Target: the DUF2914 domain-containing protein, bacterial, numbered along the chain shown: MRTYWSASLLVGAAIVFVSATARAQDPTQAGTAKAAATVEVSVGTAVADHAITGAAESFPKGTAKLFCLSKVTDAADTEIEHVWYKGDAEQGRVKLKVGGSPWRTYSSKTLGTDASGDWRCDVVQDGKVLQSVKFKVE
Starting binder: a nanobody, also numbered sequentially: QVQLQESGGGLVQAGGSLRLSCAASAALSRFFRVGWYRQAPGKERAAAAAAWIDGETYAADSVKGRFTISRDNAKNTVYLQMNSLKPEDTAVYYCAAFDLTDPRYEYWGQGTQVTVSS

Here is the predicted structure of the unmutated complex.
């Protein structure tokens, strides 16, 4: 099953990096064996030769499309979701198969004219947020 | 529309080698990930090897050290070099390519049979 997002495609393939990377959130503290996947996640303006490009914590209004890239370790043959939020309002949810370890997959979000605000992309598995990356559109 | 054409499958003795080829009708730079997936009888299709656009690769634990994915961008072709083949590697092997900028688009070949006899 494929996930669907708007077909609008960013054309400016310019590549400038600033990483907005979040570490995997281990639900266990000291004293409990770790069983959860490890996740790295970032948001940027394109996916190109170096995977994510234009990674930042803030994007200008008028940005047409953003990409959420996750790298998932120790979760082969499972599914994750990318859940896009503007504030507390869910804006999109994309199911993504994890075919191995490590495994990179992505989703994208086409932004409308009223996209200014605080956003995040959550990486979710079995209802649990494994990792998240916050950004602004301004 | 992207088309993928596999070749190089066949019957091989255990311990032997095969090289699978996947010719794409578009530049490989259009894909976030390319890969070889396999489906053994009675099993679900699973990734055997994959390559991302930045050159990072993956091989499943069951084939690590034996299978190597590679690309020839000039020929728009993805390869799977399979060495030290085992009967457990018997499967239909599918080439797949996943669009760089729109995750709704994934492209699959028709599959090529690999049979490893003991």
């Amino acid at each position: 099953m494929r996930t669907y997002w708007s077909a609008s495609l960013l054309v400016g393939a310019a590549i400038v990096f600033v990483s907005a990377t979040a570490r995997a959130q281990d639900p266990t503290q000291a004293g409990t064996a770790k069983a959860a996947a490890t996740v790295e996640v970032s948001v940027g303006t394109a996916v190109a030769d170096h995977a994510i490009t234009g990674a930042a914590e803030s994007f200008p209004k008028g940005t047409a499309k953003l990409f959420c890239l996750s790298k998932v370790t120790d979760a082969a043959d499972t599914e994750i979701e990318h859940v896009w939020y503007k504030g507390d309002a869910e804006q999109g949810r994309v199911k993504l198969k994890v075919g191995g370890s490590p495994w990179r997959t992505y989703s994208s979000k086409t932004l409308g004219t009223d996209a200014s605000g605080d956003w995040r992309c959550d990486v979710v598995q079995d209802g649990k947020v494994l990792q998240s990356v916050k950004f602004k559109v301004e | 529309q992207v088309q993928l054409q596999e070749s190089g499958g066949g019957l091989v003795q255990a311990g032997g080698s095969l090289r699978l080829s996947c010719a794409a009708s578009a530049a490989l730079s259009r894909f976030f990930r390319v890969g070889w997936y396999r489906q053994a009888p009675g099993k679900e299709r699973a990734a055997a090897a994959a390559a991302w656009i930045d050159g990072e690769t993956y091989a499943a634990d069951s084939v690590k050290g034996r299978f190597t994915i590679s690309r020839d961008n000039a020929k728009n072709t993805v390869y799977l070099q399979m060495n030290s083949l085992k009967p457990e590697d018997t499967a239909v092997y599918y080439c797949a390519a996943f669009d760089l900028t729109d995750p709704r688009y994934e492209y699959w070949g028709q599959g090529t049979q690999v049979t490893v006899s003991s």
All structures here are models, and whether each edit helped or hurt binding was likewise predicted by computer, never checked by measurement.

### Design 1: F32V + Y58M

Phe32, in CDR1, lay against the target's Val47, Leu69, Arg104, Thr105 and Tyr106. Tyr58, in CDR2, covered Gly100, Ser101 and Trp103. When F32V + Y58M was introduced into the parent, here the starting binder, binding to the target was predicted to decline, so neither edit was kept. Val32 reached only Val47, while Met58 touched Trp103 and Arg104, in a different overall pose. Valine is smaller than phenylalanine and has no ring, which may explain part of the loss, but the two edits cannot be separated.

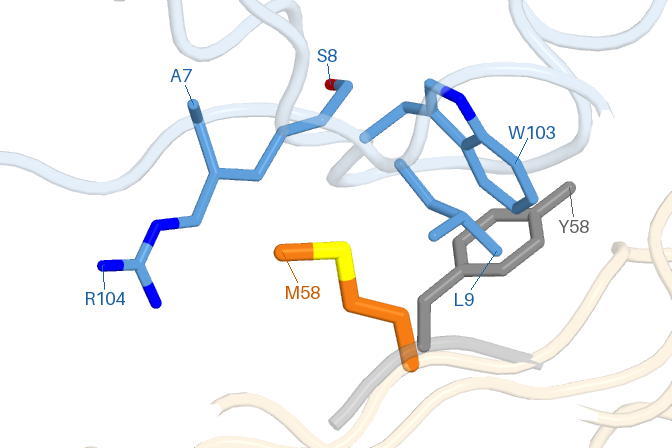
Y58M close-up, with the old side chain gray, the new one orange and target residues, including Trp103 and Arg104, blue; the old binder is laid onto the new pose. Throughout, dashed lines are the polar contacts of just the one model drawn; only those that persist from model to model count as bonds in the text.

### Design 2: P103L

Pro103 sat in CDR3 against the target's Tyr106. The affinity conferred by P103L was predicted to equal that of the parent, and the starting binder stayed in place. Leu103 still met Tyr106, although neighboring Thr101 lost its contact with the target's Phe67. One nonpolar side chain had replaced another, which probably accounts for the small effect.

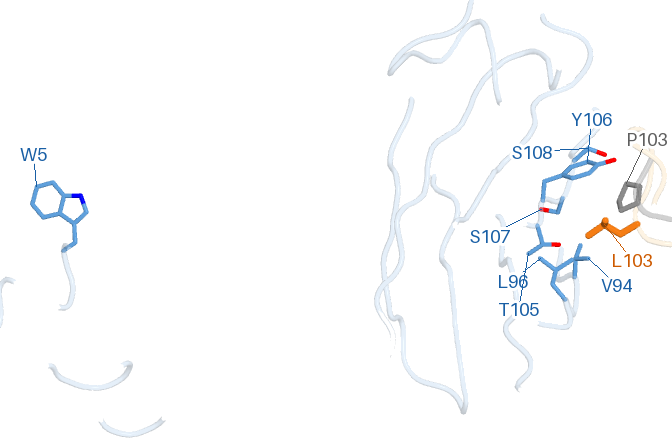
P103L beside the target's Tyr106, Ser107 and Ser108.

### Design 3: Y58T

This edit returned to CDR2, where Tyr58 rested on the target's Gly100, Ser101 and Trp103. Against the parent, Y58T likely won on binding, and it was carried forward. The Thr58 side chain formed a hydrogen bond to the backbone of the target's Pro102, and the binder's Ala47, a framework residue, gained contact with Gly99. A small polar side chain may suit this stretch of exposed backbone, with the new hydrogen bond making up for the lost ring.

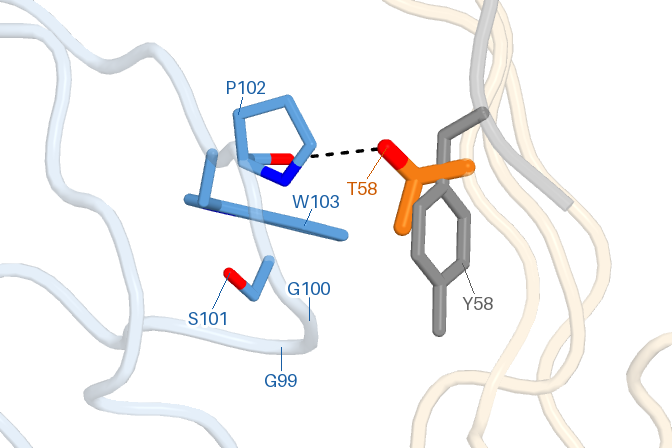
Y58T at the target loop formed by Gly99, Gly100, Ser101 and Pro102, next to Trp103.

### Design 4: T101M

Thr101, in CDR3, touched the target's Phe67 with its side chain and hydrogen-bonded to Tyr106 through its own backbone. Owing to T101M, the complex was predicted to weaken, and the parent was unchanged. Met101 made only faint contact with Val47, Lys65, Phe67 and Tyr106, and the backbone hydrogen bond from the binder's Asp102 to Tyr106 was lost as well. The longer side chain probably disturbed a loop that held the target largely through its backbone.

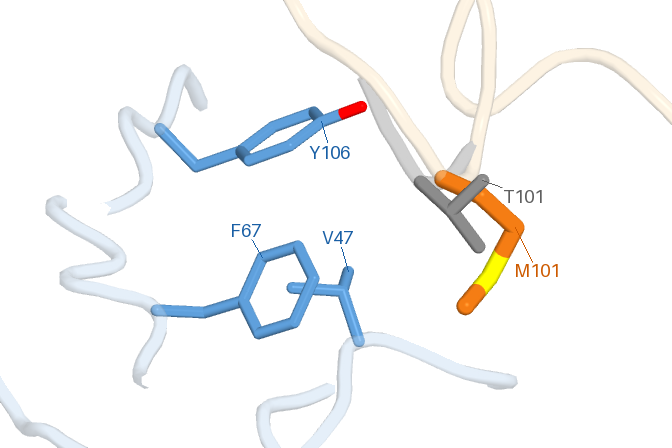
T101M near the target's Val47, Phe67 and Tyr106.

### Design 5: E56D + P103L

Glu56, in CDR2, formed salt bridges with the target's Lys71 and Arg104. Pro103, in CDR3, lay against Tyr106 and Ser107. When E56D + P103L was introduced into the parent, binding was predicted to decline, and both edits were dropped. Asp56 kept the salt bridge to Arg104 but not the one to Lys71, and Leu103 only grazed Tyr106 and Ser108. Aspartate is shorter than glutamate, which could explain the lost bridge. P103L had been roughly neutral in the starting binder, but its share of the loss here is unknown.

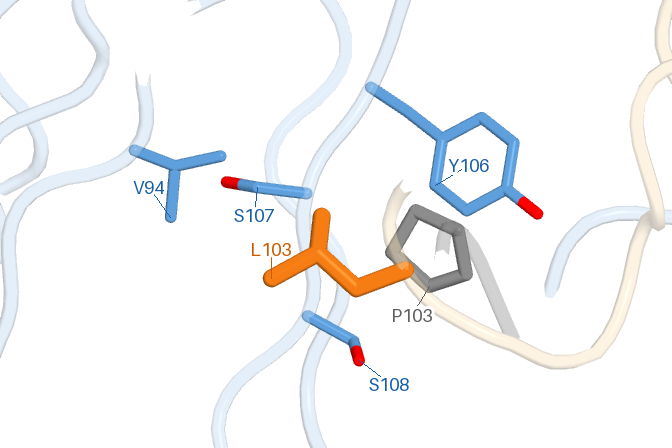
P103L, one of the two edits, near the target's Tyr106, Ser107 and Ser108.

### Design 6: L100A

Leu100, in CDR3, placed its side chain against the target's Val47, while its backbone hydrogen-bonded to Tyr106. The affinity conferred by L100A was predicted to exceed that of the parent, and the edit was carried forward. Ala100 kept the backbone hydrogen bond and gave up the contact with Val47. Elsewhere, Pro103 gained contact with Ser108, while Thr101 lost its hydrogen bond to Tyr106. These mixed changes do not clearly explain the gain; a smaller side chain may simply have let the loop settle better.

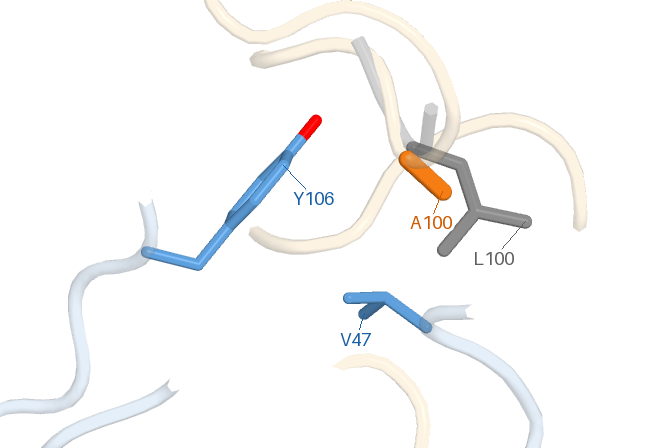
L100A beside the target's Val47 and Tyr106.

### Design 7: F32N + P103G

Phe32 still lay across the target's Val47, Leu69, Arg104, Thr105 and Tyr106, and Pro103 touched Tyr106, Ser107 and Ser108. Against the parent, F32N + P103G likely lost on binding by a wide margin, and the parent was retained. The model could not place either new residue reliably, so their contacts cannot be read. Both edits removed nonpolar bulk, and asparagine also brought polarity to a largely nonpolar contact, a plausible cause of the loss. Which edit mattered more is unresolved.

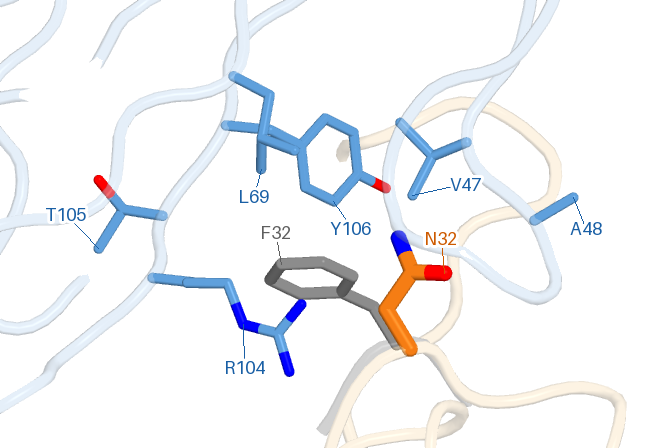
F32N, laid onto the earlier design's pose, with the target's Val47, Leu69, Arg104, Thr105 and Tyr106 among the residues drawn.

### Design 8: P103E

Pro103 was edited alone, from the same contacts with the target's Tyr106, Ser107 and Ser108. Owing to P103E, the complex was predicted to weaken greatly, and the edit was left out. Glu103 held no lasting contact with the target. Its negative charge was probably a poor replacement for a compact nonpolar side chain against Tyr106.

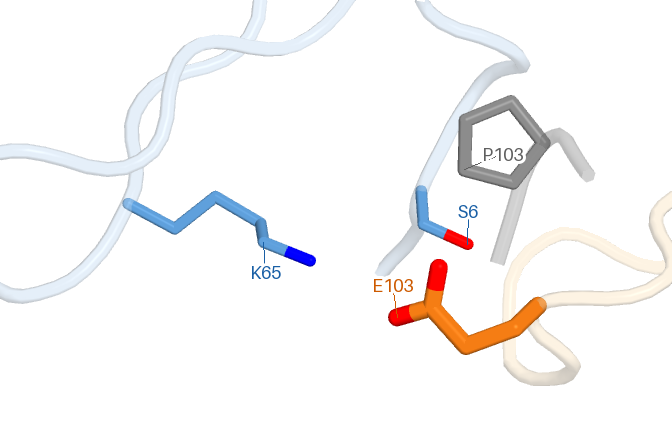
P103E near the target's Ser6 and Lys65, with the old binder laid onto the new pose.

### Design 9: R104Q

The binder's own Arg104, at the far end of CDR3, made only slight contact with the target's Tyr4. When R104Q was introduced into the parent, binding was predicted to decline, and the parent stood. Gln104 had no stable contact with the target, and the pose shifted. The edit removed a positive charge, but so little contact was lost that the contacts do not explain the result.

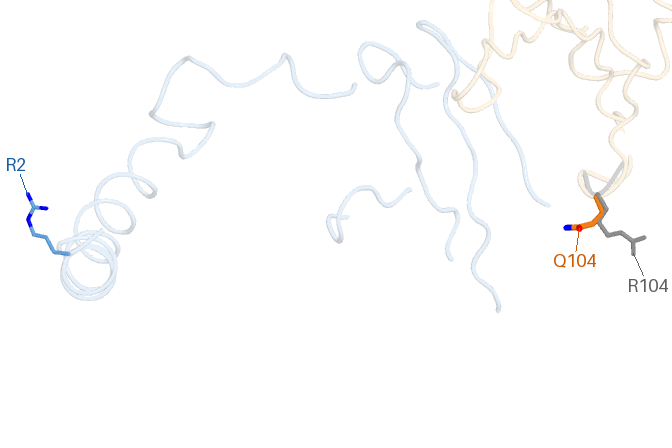
R104Q near the target's Arg2.

### Design 10: R33Q + T58Y

Arg33, in CDR1, lay against the target's Trp103, and its side chain hydrogen-bonded to the backbone of Arg104. Thr58 touched Gly100 and Ser101 and hydrogen-bonded to the backbone of Pro102. The affinity conferred by R33Q + T58Y was predicted to exceed that of the parent, and both edits were carried forward, which restored the original tyrosine at 58. Gln33 stayed on Trp103, and Tyr58 covered Gly100, Ser101 and Trp103. Thr101 regained its backbone hydrogen bond to Tyr106, but Ala47 lost Gly99 and Glu56 lost both salt bridges. The extra aromatic contact with Trp103 may have helped, though the edits were not tested apart.

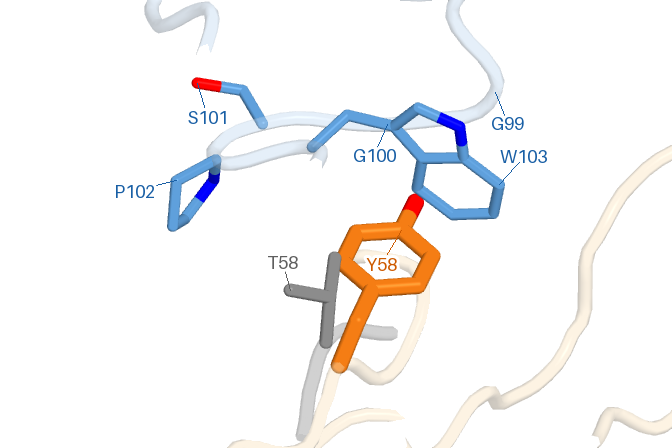
T58Y at the target's Gly99, Gly100, Ser101, Pro102 and Trp103.

### Design 11: F32H + A50N

Phe32 kept its five contacts, with the target's Val47, Leu69, Arg104, Thr105 and Tyr106. Ala50, in CDR2, sat against Trp103. Against the parent, F32H + A50N likely lost on binding, and heavily, so neither edit was adopted. Neither new residue had a dependable position in the model. Both are more polar than the residues they replaced, which probably suited these nonpolar contacts poorly, but the damage cannot be assigned to one of them.

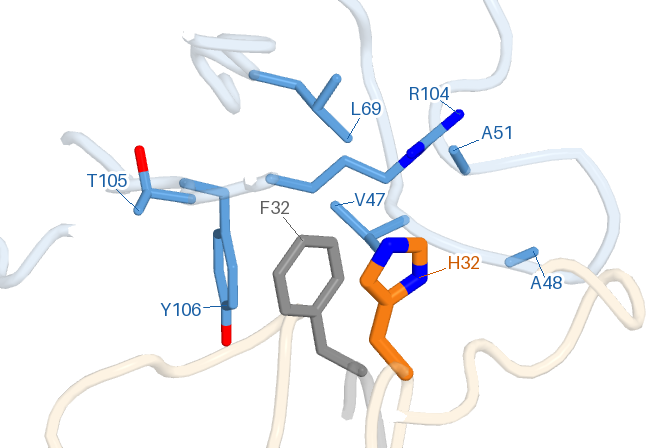
F32H, laid onto the earlier design's pose, with the target's Val47, Leu69, Arg104, Thr105 and Tyr106 among the residues drawn.

### Design 12: P103E

The same edit was tried in the newer parent, where Pro103 touched the target's Tyr106 and Ser107. Owing to P103E, the complex was again predicted to weaken greatly, and the parent remained. Glu103 found no stable contact, and the pose shifted. Thr101 lost its backbone hydrogen bonds to Lys65 and Tyr106, and Asp102 lost its own to Tyr106. Phe32 gained Ala51 and Glu56 regained its salt bridge with Arg104, apparently too little to compensate. A charged side chain again seemed unsuited to this spot.

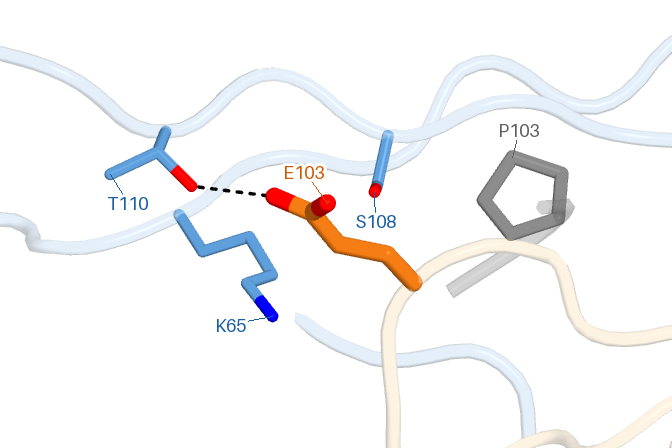
P103E near the target's Lys65, Ser108 and Thr110, with the old binder laid onto the new pose.

### Design 13: D54Y + T101S

Asp54, in CDR2, touched the target's His50, Ala51 and Arg104 and formed a salt bridge with Arg104. Thr101 hydrogen-bonded through its backbone to Lys65 and Tyr106. When D54Y + T101S was introduced into the parent, binding was predicted to decline sharply, and both edits were discarded. The model gave no firm position for either new residue. Tyrosine lacks the negative charge that paired with Arg104, a likely contributor, but the effect of T101S was not isolated.

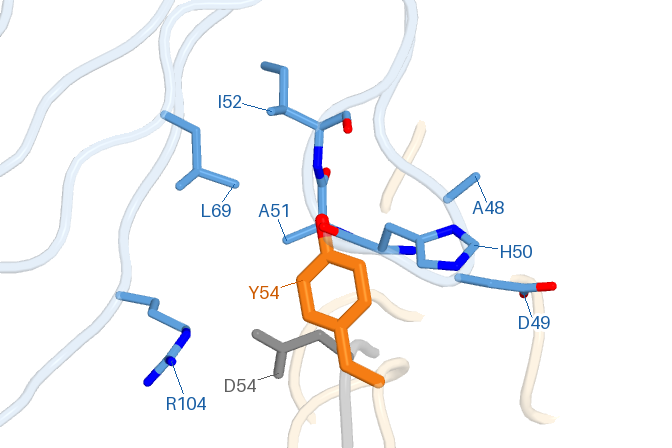
D54Y, laid onto the earlier design's pose, with the target's His50, Ala51 and Arg104 among the residues drawn.

### Design 14: I53V

Ile53, in CDR2, lay against the target's Ala48. The affinity conferred by I53V was predicted to trail that of the parent, which was kept. Val53 touched both Ala48 and Asp49, but the pose shifted: Asp54 lost His50, and Pro103 lost Ser107. Valine is slightly smaller than isoleucine, and the lost bulk may have loosened the fit around it.

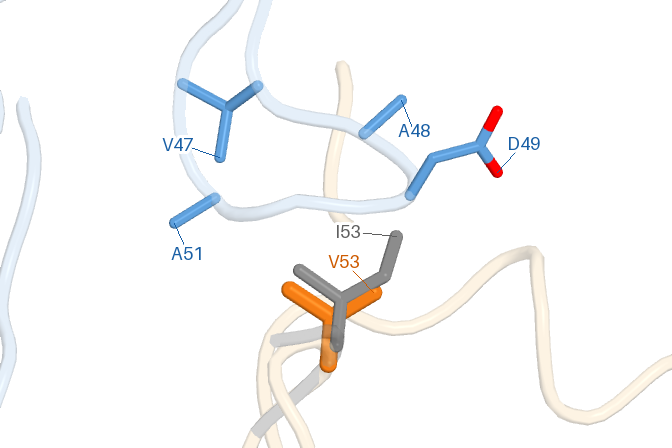
I53V near the target's Val47, Ala48, Asp49 and Ala51.

### Design 15: D102P

Asp102, in CDR3, held the target's Tyr106 through a backbone hydrogen bond. Against the parent, D102P likely lost on binding by a large margin, and it went no further. Pro102 lay against Lys65 and Phe67 instead, without the hydrogen bond. The pose shifted, Thr101 lost its hydrogen bond to Lys65, and Pro103 came away from Tyr106 and Ser107, while the binder's Arg104 gained Tyr106. Proline's backbone is less able to hydrogen-bond, which probably hurt here.

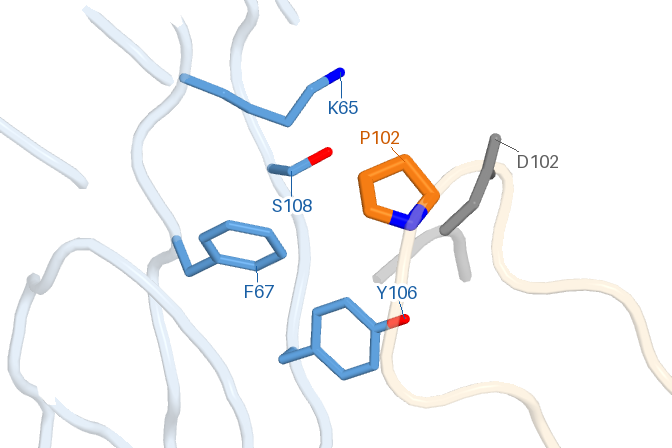
D102P near the target's Lys65, Phe67, Tyr106 and Ser108.

### Design 16: Q33A

Gln33, in CDR1, rested on the target's Trp103. Owing to Q33A, the complex was predicted to weaken greatly, and the parent was kept. Ala33 made only passing contact with Val16 and Phe17 in a shifted pose. Tyr58 gained a side-chain hydrogen bond to the backbone of Gly99 but lost Ser101. Alanine was probably too small to replace glutamine's contact with Trp103.

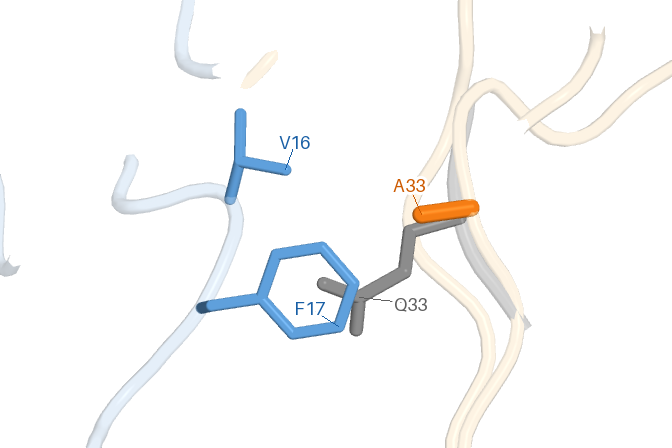
Q33A near the target's Val16 and Phe17, with the old binder laid onto the new pose.

### The best design

The best design was the parent left by design 10. It differed from the starting binder by R33Q and L100A, with Tyr58 back in place, and was predicted to bind far better.

Final sequence: QVQLQESGGGLVQAGGSLRLSCAASAALSRFFQVGWYRQAPGKERAAAAAAWIDGETYAADSVKGRFTISRDNAKNTVYLQMNSLKPEDTAVYYCAAFDATDPRYEYWGQGTQVTVSS

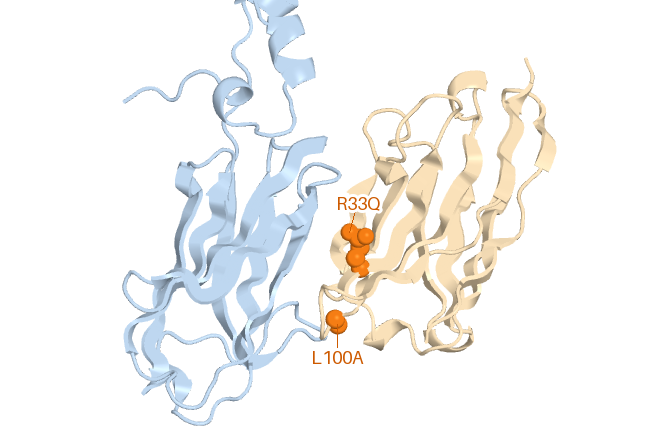
The whole final complex, with the target pale blue, the binder pale orange and the side chains that differ from the start shown as orange spheres.

### What this target wants from a binder

The predictions favor a binder that covers the target's Trp103 and runs its CDR3 backbone along Tyr106. Around Trp103, Ala47, Ala50 and Trp52 supplied small or aromatic contacts. Trp52 also hydrogen-bonded to the backbone of Arg104, but it was never edited, nor was Ala47. Position 33 favors glutamine over alanine; its advantage over arginine is less certain, because R33Q arrived together with T58Y.

Position 32 appears to want the broad aromatic face of phenylalanine: every design with valine, asparagine or histidine there was predicted to lose, though always alongside a second edit. Position 58 depends on its surroundings. Threonine helped early, and tyrosine was part of a later gain. Position 53 favors isoleucine over valine, and Asp54 is best kept for its charge opposite Arg104, although its replacement was tested only in a pair.

In CDR3, residues 99 to 102 work largely through their backbones. Alanine at 100 was favored over leucine, while methionine at 101 and proline at 102 were not. Position 103 wants a compact nonpolar residue. Proline is the safest choice, leucine was neutral at best, and glutamate was strongly disfavored both times. Above all, avoid placing a negative charge at 103, shrinking the side chain at 33, or disturbing the backbone that holds Tyr106.